Q: Which surface of the cell division protein ZapA, from Immundisolibacter, does this nanobody cover?

Target: MSRDTGGVAVRVLEREYVIAASGEQRDAVLASADYLNERLRELRRGGRVVGNDRLLVLVALNVVNELLQERSTRLDRSAALERLSALEGRLTAALRTLEPTPHSG

Starting nanobody: EVQLVESGGGLVQPGGSLTLSCAASGFTFRLYAMAWYRQAPGKKRELVAYINSLGATKYMKSVKGRFTISRDNAKNSVYLQMNSLRAEDTAVYYCAAMLLFPTVDYWGQGTLVTVSS

This is the structural model for those sequences.
């Protein structure tokens, strides 16, 4: 039953799941399960949340929230990099019009 | 035992700069969002800056552009670079760790920052 081309086995909260994934995606699927499991174990160890359904929902919401926060930061950085690149281009063009004058710095 | 130990507080003049550090132990640091809170005398403790486990940051409006939060997962540490300090920034600053934002699981003991001429 454990065919590599047919799936990747992961364990989450005492249950095993077989995830359809190509060989190229195998490491990403395993890493994703590890990511979830670390957080689930830490939350369970704290003892404040009971029930596997609640643990899963809370961790899933937290992971999605952190992803959305990270994506917002990346979009802001990408916009800033685009503006800096455009400014660099304008400065380069301005310096080129000044280059017949020796030593602009 | 979980510990969050703040350092770097002190007396600084308006317009000055200060870097706060928080060293963490006793939990898996890289899984937690980390934050700095502050509490001025007679006021409620308030969130100053936050950094999640992926490095995304948020700041209160009055410190945005002046303060920078950062983390170093290899050193289990979070930092707050404070520039252009003002008298209103005078407070005890607390390091906080959160597995599920916004619930704080662990607090530090605090470090005092005084901004005065």
């Amino acid at each position: 039953m454990s065919r590599d081309t047919g799936g990747v086995a992961v364990r989450v909260l005492e249950r095993e799941y077989v995830i359809a994934a190509s060989g190229e995606q195998r490491d990403a699927v395993l890493a994703s399960a590890d990511y979830l499991n670390e957080r689930l174990r830490e939350l369970r160890r704290g003892g404040r949340v009971v029930g596997n359904d609640r643990l899963l929902v809370l961790v899933a919401l937290n992971v999605v929230n952190e992803l959305l926060q990270e994506r917002s930061t990346r979009l802001d950085r990408s916009a800033a990099l685009e503006r800096l690149s455009a400014l660099e281009g304008r400065l380069t063009a301005a310096l080129r019009t000044l280059e017949p004058t020796p030593h602009s710095g | 035992e979980v510990q969050l130990v703040e350092s770097g507080g002190g007396l600084v003049q308006p317009g000055g700069s200060l870097t706060l550090s928080c060293a963490a132990s006793g939990f898996t640091f890289r899984l937690y969002a980390m934050a700095w809170y502050r509490q001025a005398p007679g006021k409620k403790r308030e969130l100053v800056a936050y950094i999640n486990s992926l490095g995304a940051t948020k700041y209160m409006k009055s410190v945005k552009g002046r303060f920078t939060i950062s983390r170093d997962n290899a050193k289990n540490s979070v930092y707050l670079q404070m520039n252009s300090l003002r008298a209103e920034d005078t407070a005890v600053y607390y390091c906080a760790a959160m597995l599920l934002f916004p619930t704080v699981d662990y607090w530090g003991q605090g470090t005092l920052v005084t901004v005065s001429s």

A: A mostly helical one, where ZapA's acidic E38, E42, E66 and E70 accompany hydrophobic L43 and L58. Every structure and binding effect here is computed, not measured. Mutated positions are the binder's, and the residues they contact are ZapA's.

Q: What comes of A to S at position 56 with V to I at position 104?

A: A56 rests against Q69 and E70, while V104 grazes R48. The result is a better predicted binder and becomes the working design. S56 hydrogen-bonds to E70 and T73 while I104 has no lasting contact, so the hydroxyl may help, though neither mutation is tested alone.

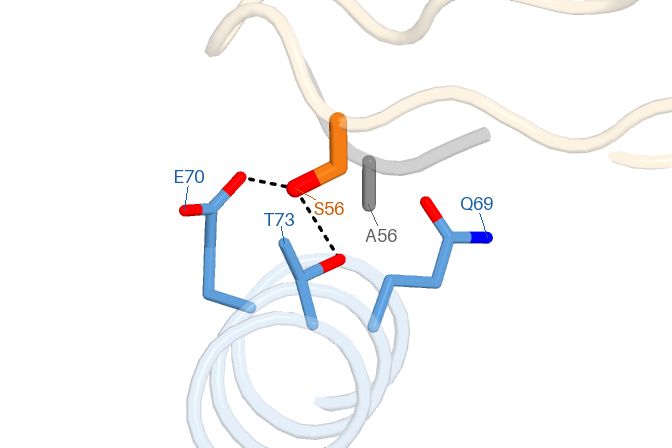
A to S at position 56 near Q69, E70 and T73, with the old side chain gray, the new orange and target residues blue. In every panel, a dashed line is a polar contact in that particular model; the discussion ignores those that don't recur across predictions.

Q: And L to F at both positions 54 and 100?

A: L54 touches Y35, E66 and E70; L100 touches L43, L58 and N62. The modelled interaction gets weaker than the working design's. F54 keeps its partners, but F100 loses L43, perhaps because a flat ring fits less well.

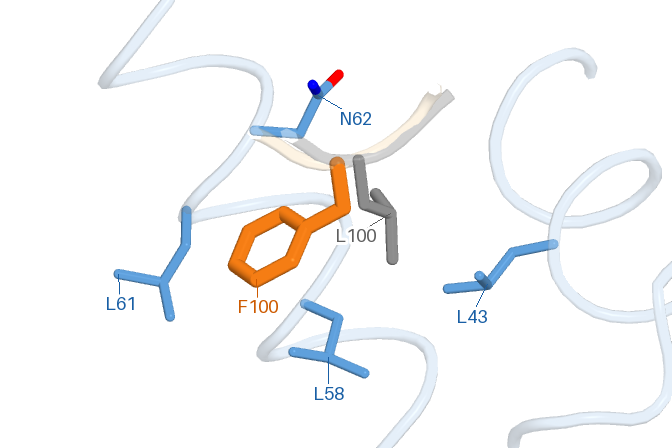
L to F at position 100, near L43, L58 and N62.

Q: What about F to Y at position 27 with L to M at position 100?

A: F27 only brushes E42, and L100 lies against L43, L58 and N62. This is a poorer predicted binder. Y27 stays marginal and M100 misses L43, suggesting leucine's branched shape matters.

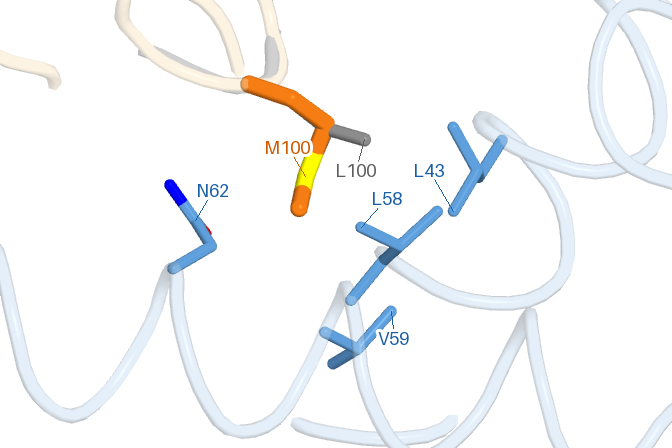
L to M at position 100, near L43, L58 and N62.

Q: P to F at position 102, plus I to P at position 104?

A: Neither old residue holds a stable contact. The modelled interaction gets stronger, and both mutations carry forward. F102 reaches L95 and P104 skims R48, so added hydrophobic contact or a stiffer loop could contribute.

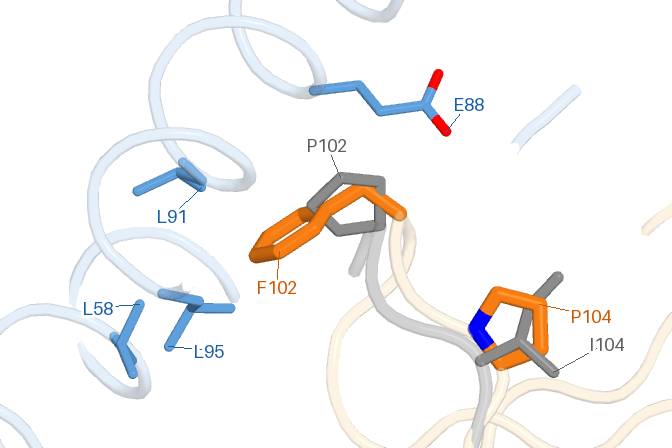
P to F at position 102 and I to P at position 104, with L58 and L95, the old binder overlaid on the new pose.

Q: How about N to G at position 52 with K to D at position 58?

A: N52 hydrogen-bonds to Q69, which K58 just grazes. The design is a far poorer predicted binder, with no reliable placement. Losing the amide or adding negative charge near an acidic surface may be responsible.

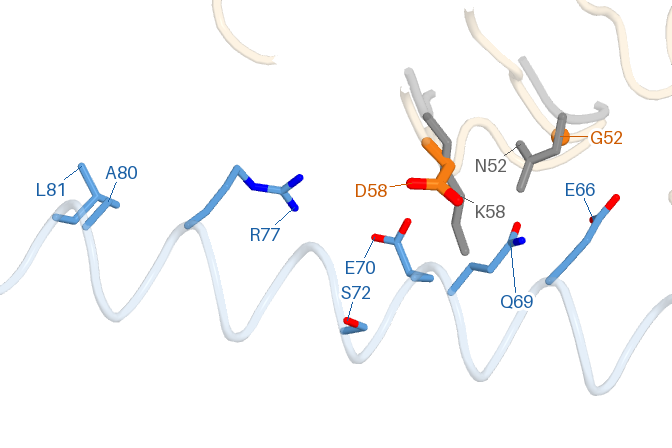
N to G at position 52 and K to D at position 58, near E66, Q69 and E70.

Q: S to N at position 53, with L to K at position 99?

A: S53 hydrogen-bonds to E66; L99 nestles against E42 and L43, its backbone bonding to N62. The modelled interaction gets much weaker, and the binding geometry is uncertain. A charge beside hydrophobic L43 is one plausible cost.

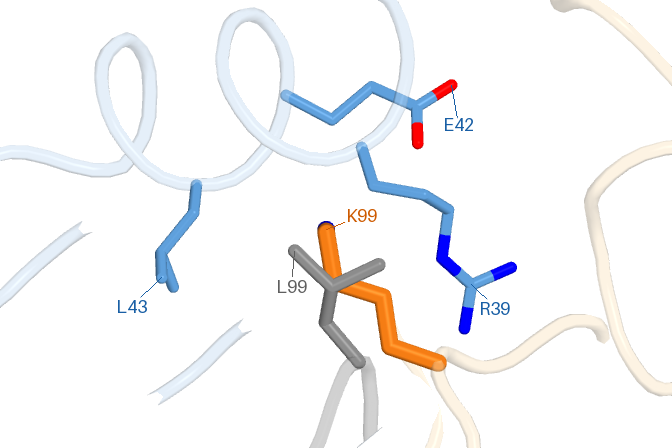
L to K at position 99, near R39, E42 and L43.

Q: And S to R at position 53 with F to Y at position 102?

A: S53 bonds to E66, and F102 touches L95. A far poorer predicted binder results. R53 forms a salt bridge with E66 but approaches R39, which probably repels it. The pose shifts, backbone bonds to N62 disappear, and Y102 merely brushes Q69.

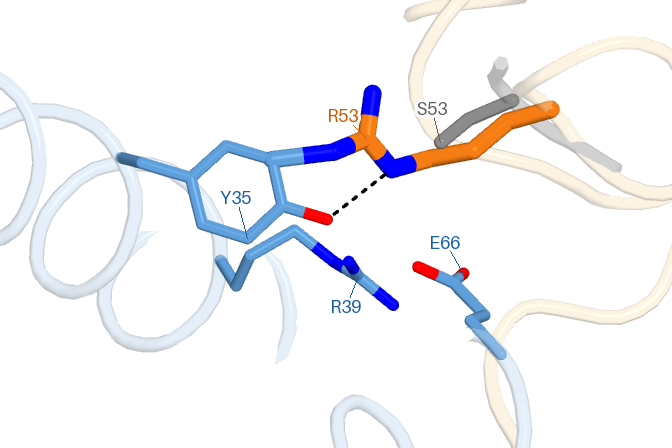
S to R at position 53, near Y35, R39 and E66.

Q: What of M to Q at position 98 with F to P at position 101?

A: M98 has no regular partner; F101 contacts N62 and N65, with a backbone bond to N62. The modelled interaction gets stronger, making this the working design. In a shifted pose, P101 meets L58 and L61 and its backbone bonds to N65. Covering those leucines may help, though Q98, still without a partner, could act indirectly.

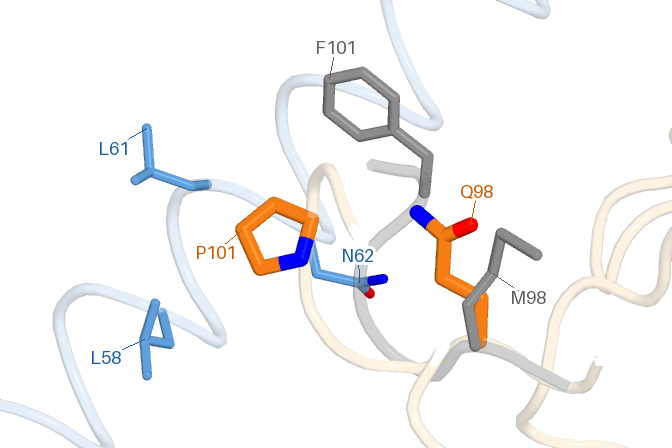
M to Q at position 98 and F to P at position 101, with L58, L61 and N62, the old binder overlaid on the new pose.

Q: F to N at position 27, with L to M at position 100?

A: F27 skims E42 and R45, and L100 now rests on L43. This is a much poorer predicted binder. M100 trades L43 for L58, and the binder's T28 loses its backbone bond to E42, possibly because F27 supports that loop.

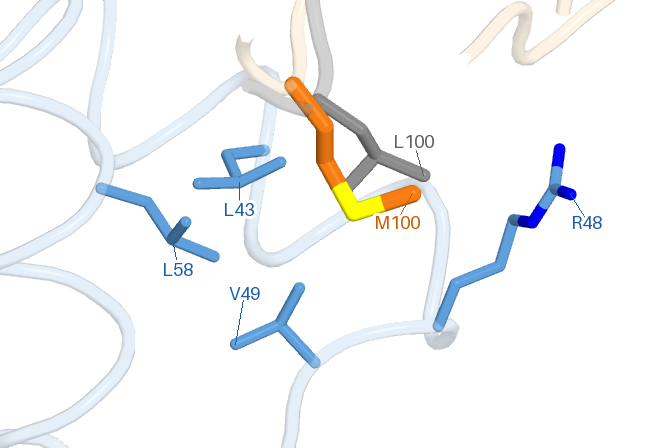
L to M at position 100, near L43 and L58, the old binder overlaid on the new pose.

Q: R to K at position 30, plus L to K at position 54?

A: R30 forms a salt bridge with E38, and L54 touches E70. The modelled interaction gets weaker. K30 keeps the bridge and K54 touches Y35, E66 and E70, so the contacts offer no clear explanation.

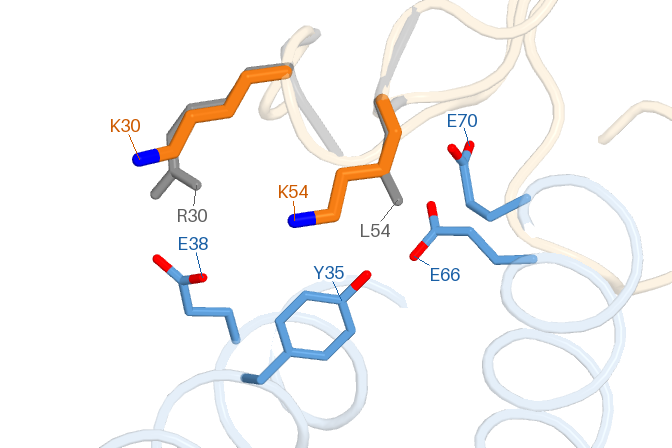
R to K at position 30 and L to K at position 54, near E38, E66 and E70.

Q: How does F to K at position 27 fare with D to Q at position 105?

A: F27 grazes E42 and R45; D105 grazes L43 and R48. The pair gives a poorer predicted binder. Q105's backbone bonds to R48, but hydrogen bonds elsewhere to E42, Q69 and E70 vanish, which may outweigh that gain.

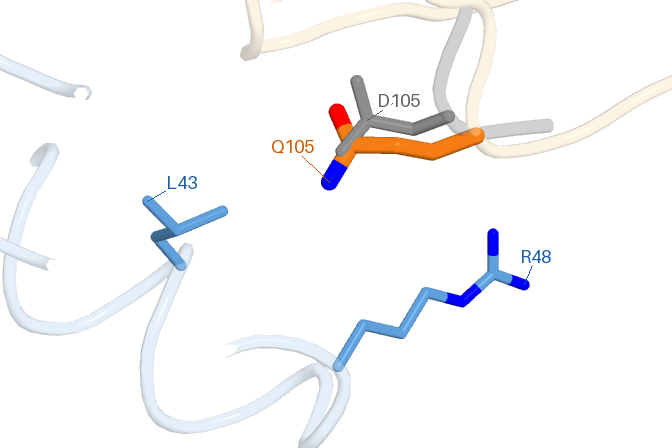
D to Q at position 105, near L43 and R48.

Q: Q to K at position 98, with F to W at position 102?

A: Q98 lacks a stable contact, and F102 now lies against N65. Here the modelled interaction gets weaker. W102 makes only glancing contact, and the binder's P101 loses L58 and its bond to N65, perhaps displaced by the larger ring.

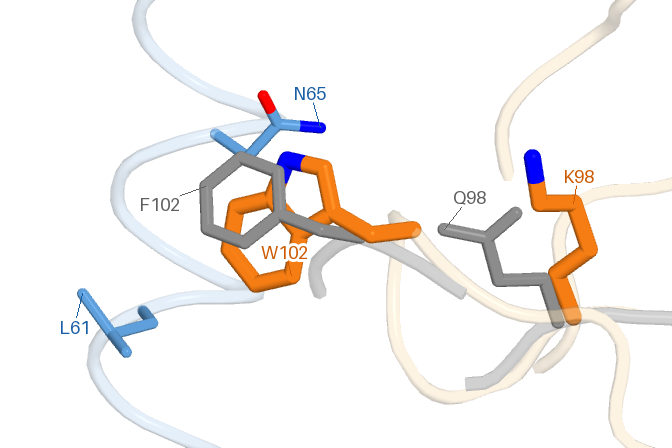
Q to K at position 98 and F to W at position 102, with L61 and N65.

Q: And Y to K at position 32 with L to R at position 54?

A: Y32 presses against E42 and hydrogen-bonds to it; L54 touches E70. The design is a far poorer predicted binder. R54 gains a salt bridge with E70, but K32 hardly reaches E42 and the binder's Y50 leaves Q69. Complementary charge apparently cannot replace those contacts.

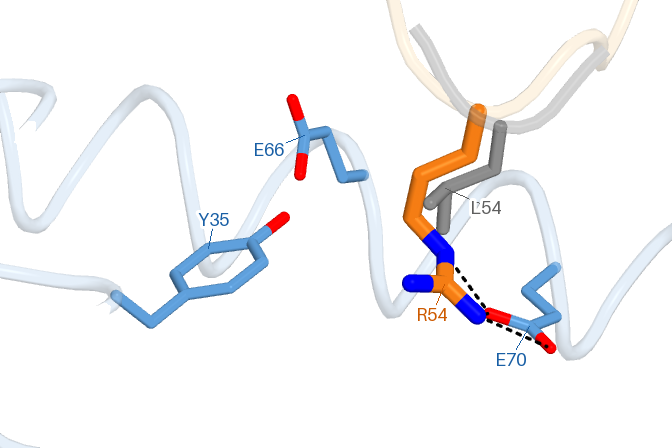
L to R at position 54, near Y35, E66 and E70.

Q: Y to E at position 32, plus D to Y at position 105?

A: Y32 bonds to E42, while D105 brushes L43 and R48. The modelled interaction gets far weaker, and no trustworthy pose emerges. Repulsion between the new glutamate and ZapA's E42 may contribute.

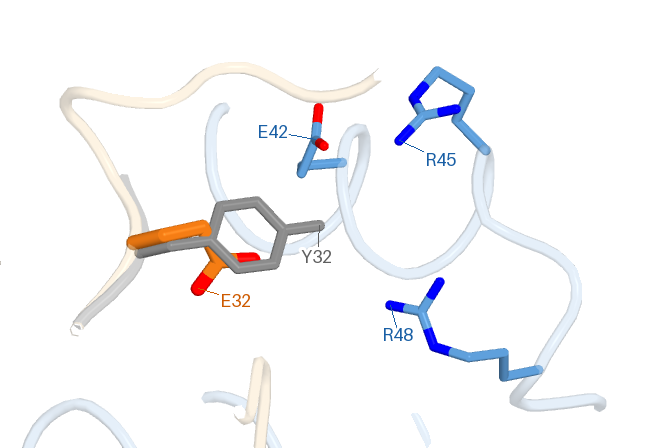
Y to E at position 32, near E42, R45 and R48, the variant overlaid on the earlier pose.

Q: What about P to L at position 101 with D to W at position 105?

A: P101 covers L58 and L61 and bonds to N65; D105 skims L43 and R48. This yields a much poorer predicted binder that cannot be placed reliably. Lost loop rigidity or tryptophan's bulk could explain it.

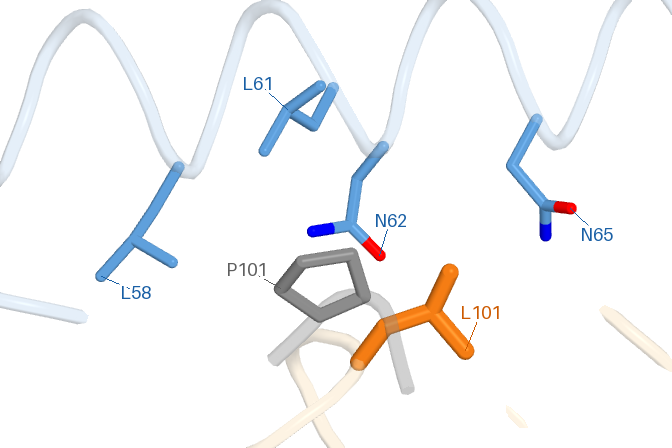
P to L at position 101, near L58, L61 and N65.

Q: R to Y at position 30, with P to F at position 101?

A: R30 pairs with E38, and P101 sits on L58 and L61. The modelled interaction gets much weaker. Y30 replaces the salt bridge with a hydrogen bond, while F101 leaves the leucines for N62 and N65. Both exchanges may be costly.

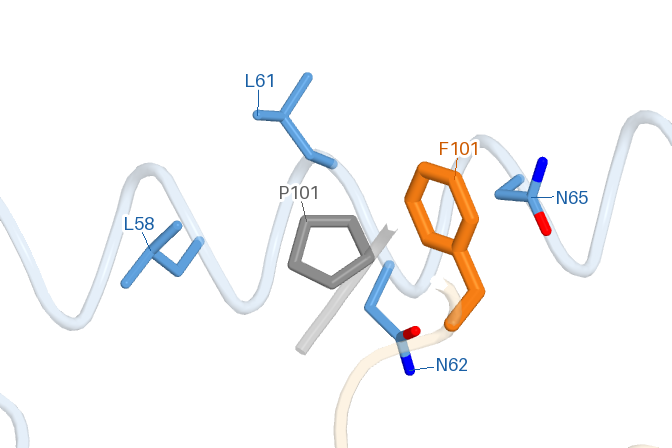
P to F at position 101, near L58, L61, N62 and N65.

Q: S to I at position 56, plus D to Y at position 105?

A: S56 hydrogen-bonds to E70 and T73; D105 lightly touches L43 and R48. The outcome is a far poorer predicted binder. Y105 settles against L43 and R48, but I56 only leans on T73, so the missing hydroxyl is a plausible cause.

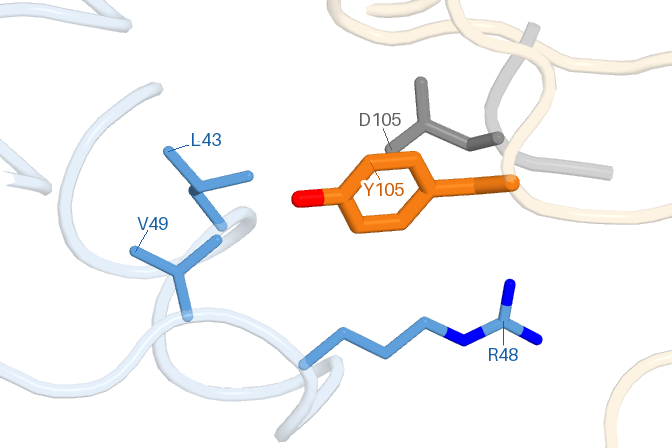
D to Y at position 105, near L43, R48 and V49.

Q: And S to T at position 53 with P to F at position 101?

A: S53 bonds to E66, and P101 covers L58 and L61. The modelled interaction gets weaker. T53 retains E66, but F101 again leaves the leucines and bonds to E42 and Q69 disappear, suggesting proline suits this pose.

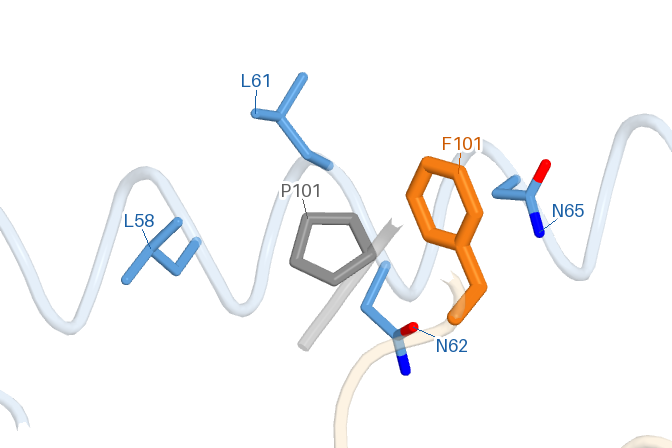
P to F at position 101, near L58, L61, N62 and N65.

Q: Which design is best overall?

A: The one carrying S56, Q98, P101, F102 and P104, a far better predicted binder than the start, with a confidently modelled interface.

Its sequence: EVQLVESGGGLVQPGGSLTLSCAASGFTFRLYAMAWYRQAPGKKRELVAYINSLGSTKYMKSVKGRFTISRDNAKNSVYLQMNSLRAEDTAVYYCAAQLLPFTPDYWGQGTLVTVSS

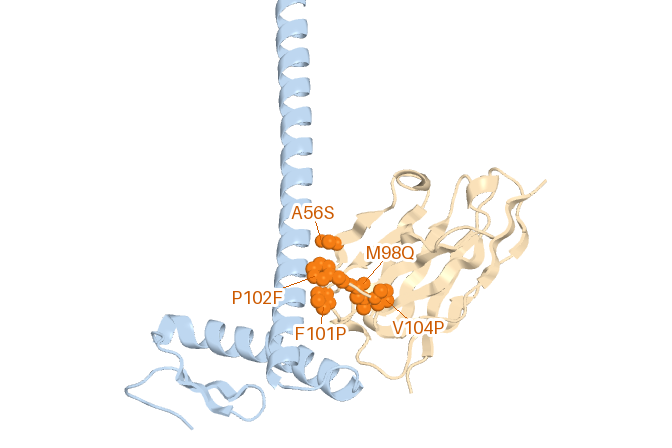
The whole complex, with ZapA pale blue, the binder pale orange and side chains differing from the start as orange spheres.

Q: What does this target want from a binder?

A: The predictions favor well-placed partners for ZapA's polar residues: positive R30 for E38, T28 and Y32 for E42, Y50 and N52 for Q69, and small hydroxyls at positions 53 and 56 for E66 and E70. They also favor a hydrophobic binder loop, with L99 and L100 on L43, P101 on L58 and L61, and F102 on N65.

Because mutations come in pairs, individual effects remain inferences. Still, the predictions argue against larger residues at positions 53 and 56, charge at 32, 54 or 99, aromatics at 105, and replacing the binder's F27, L100 or P101.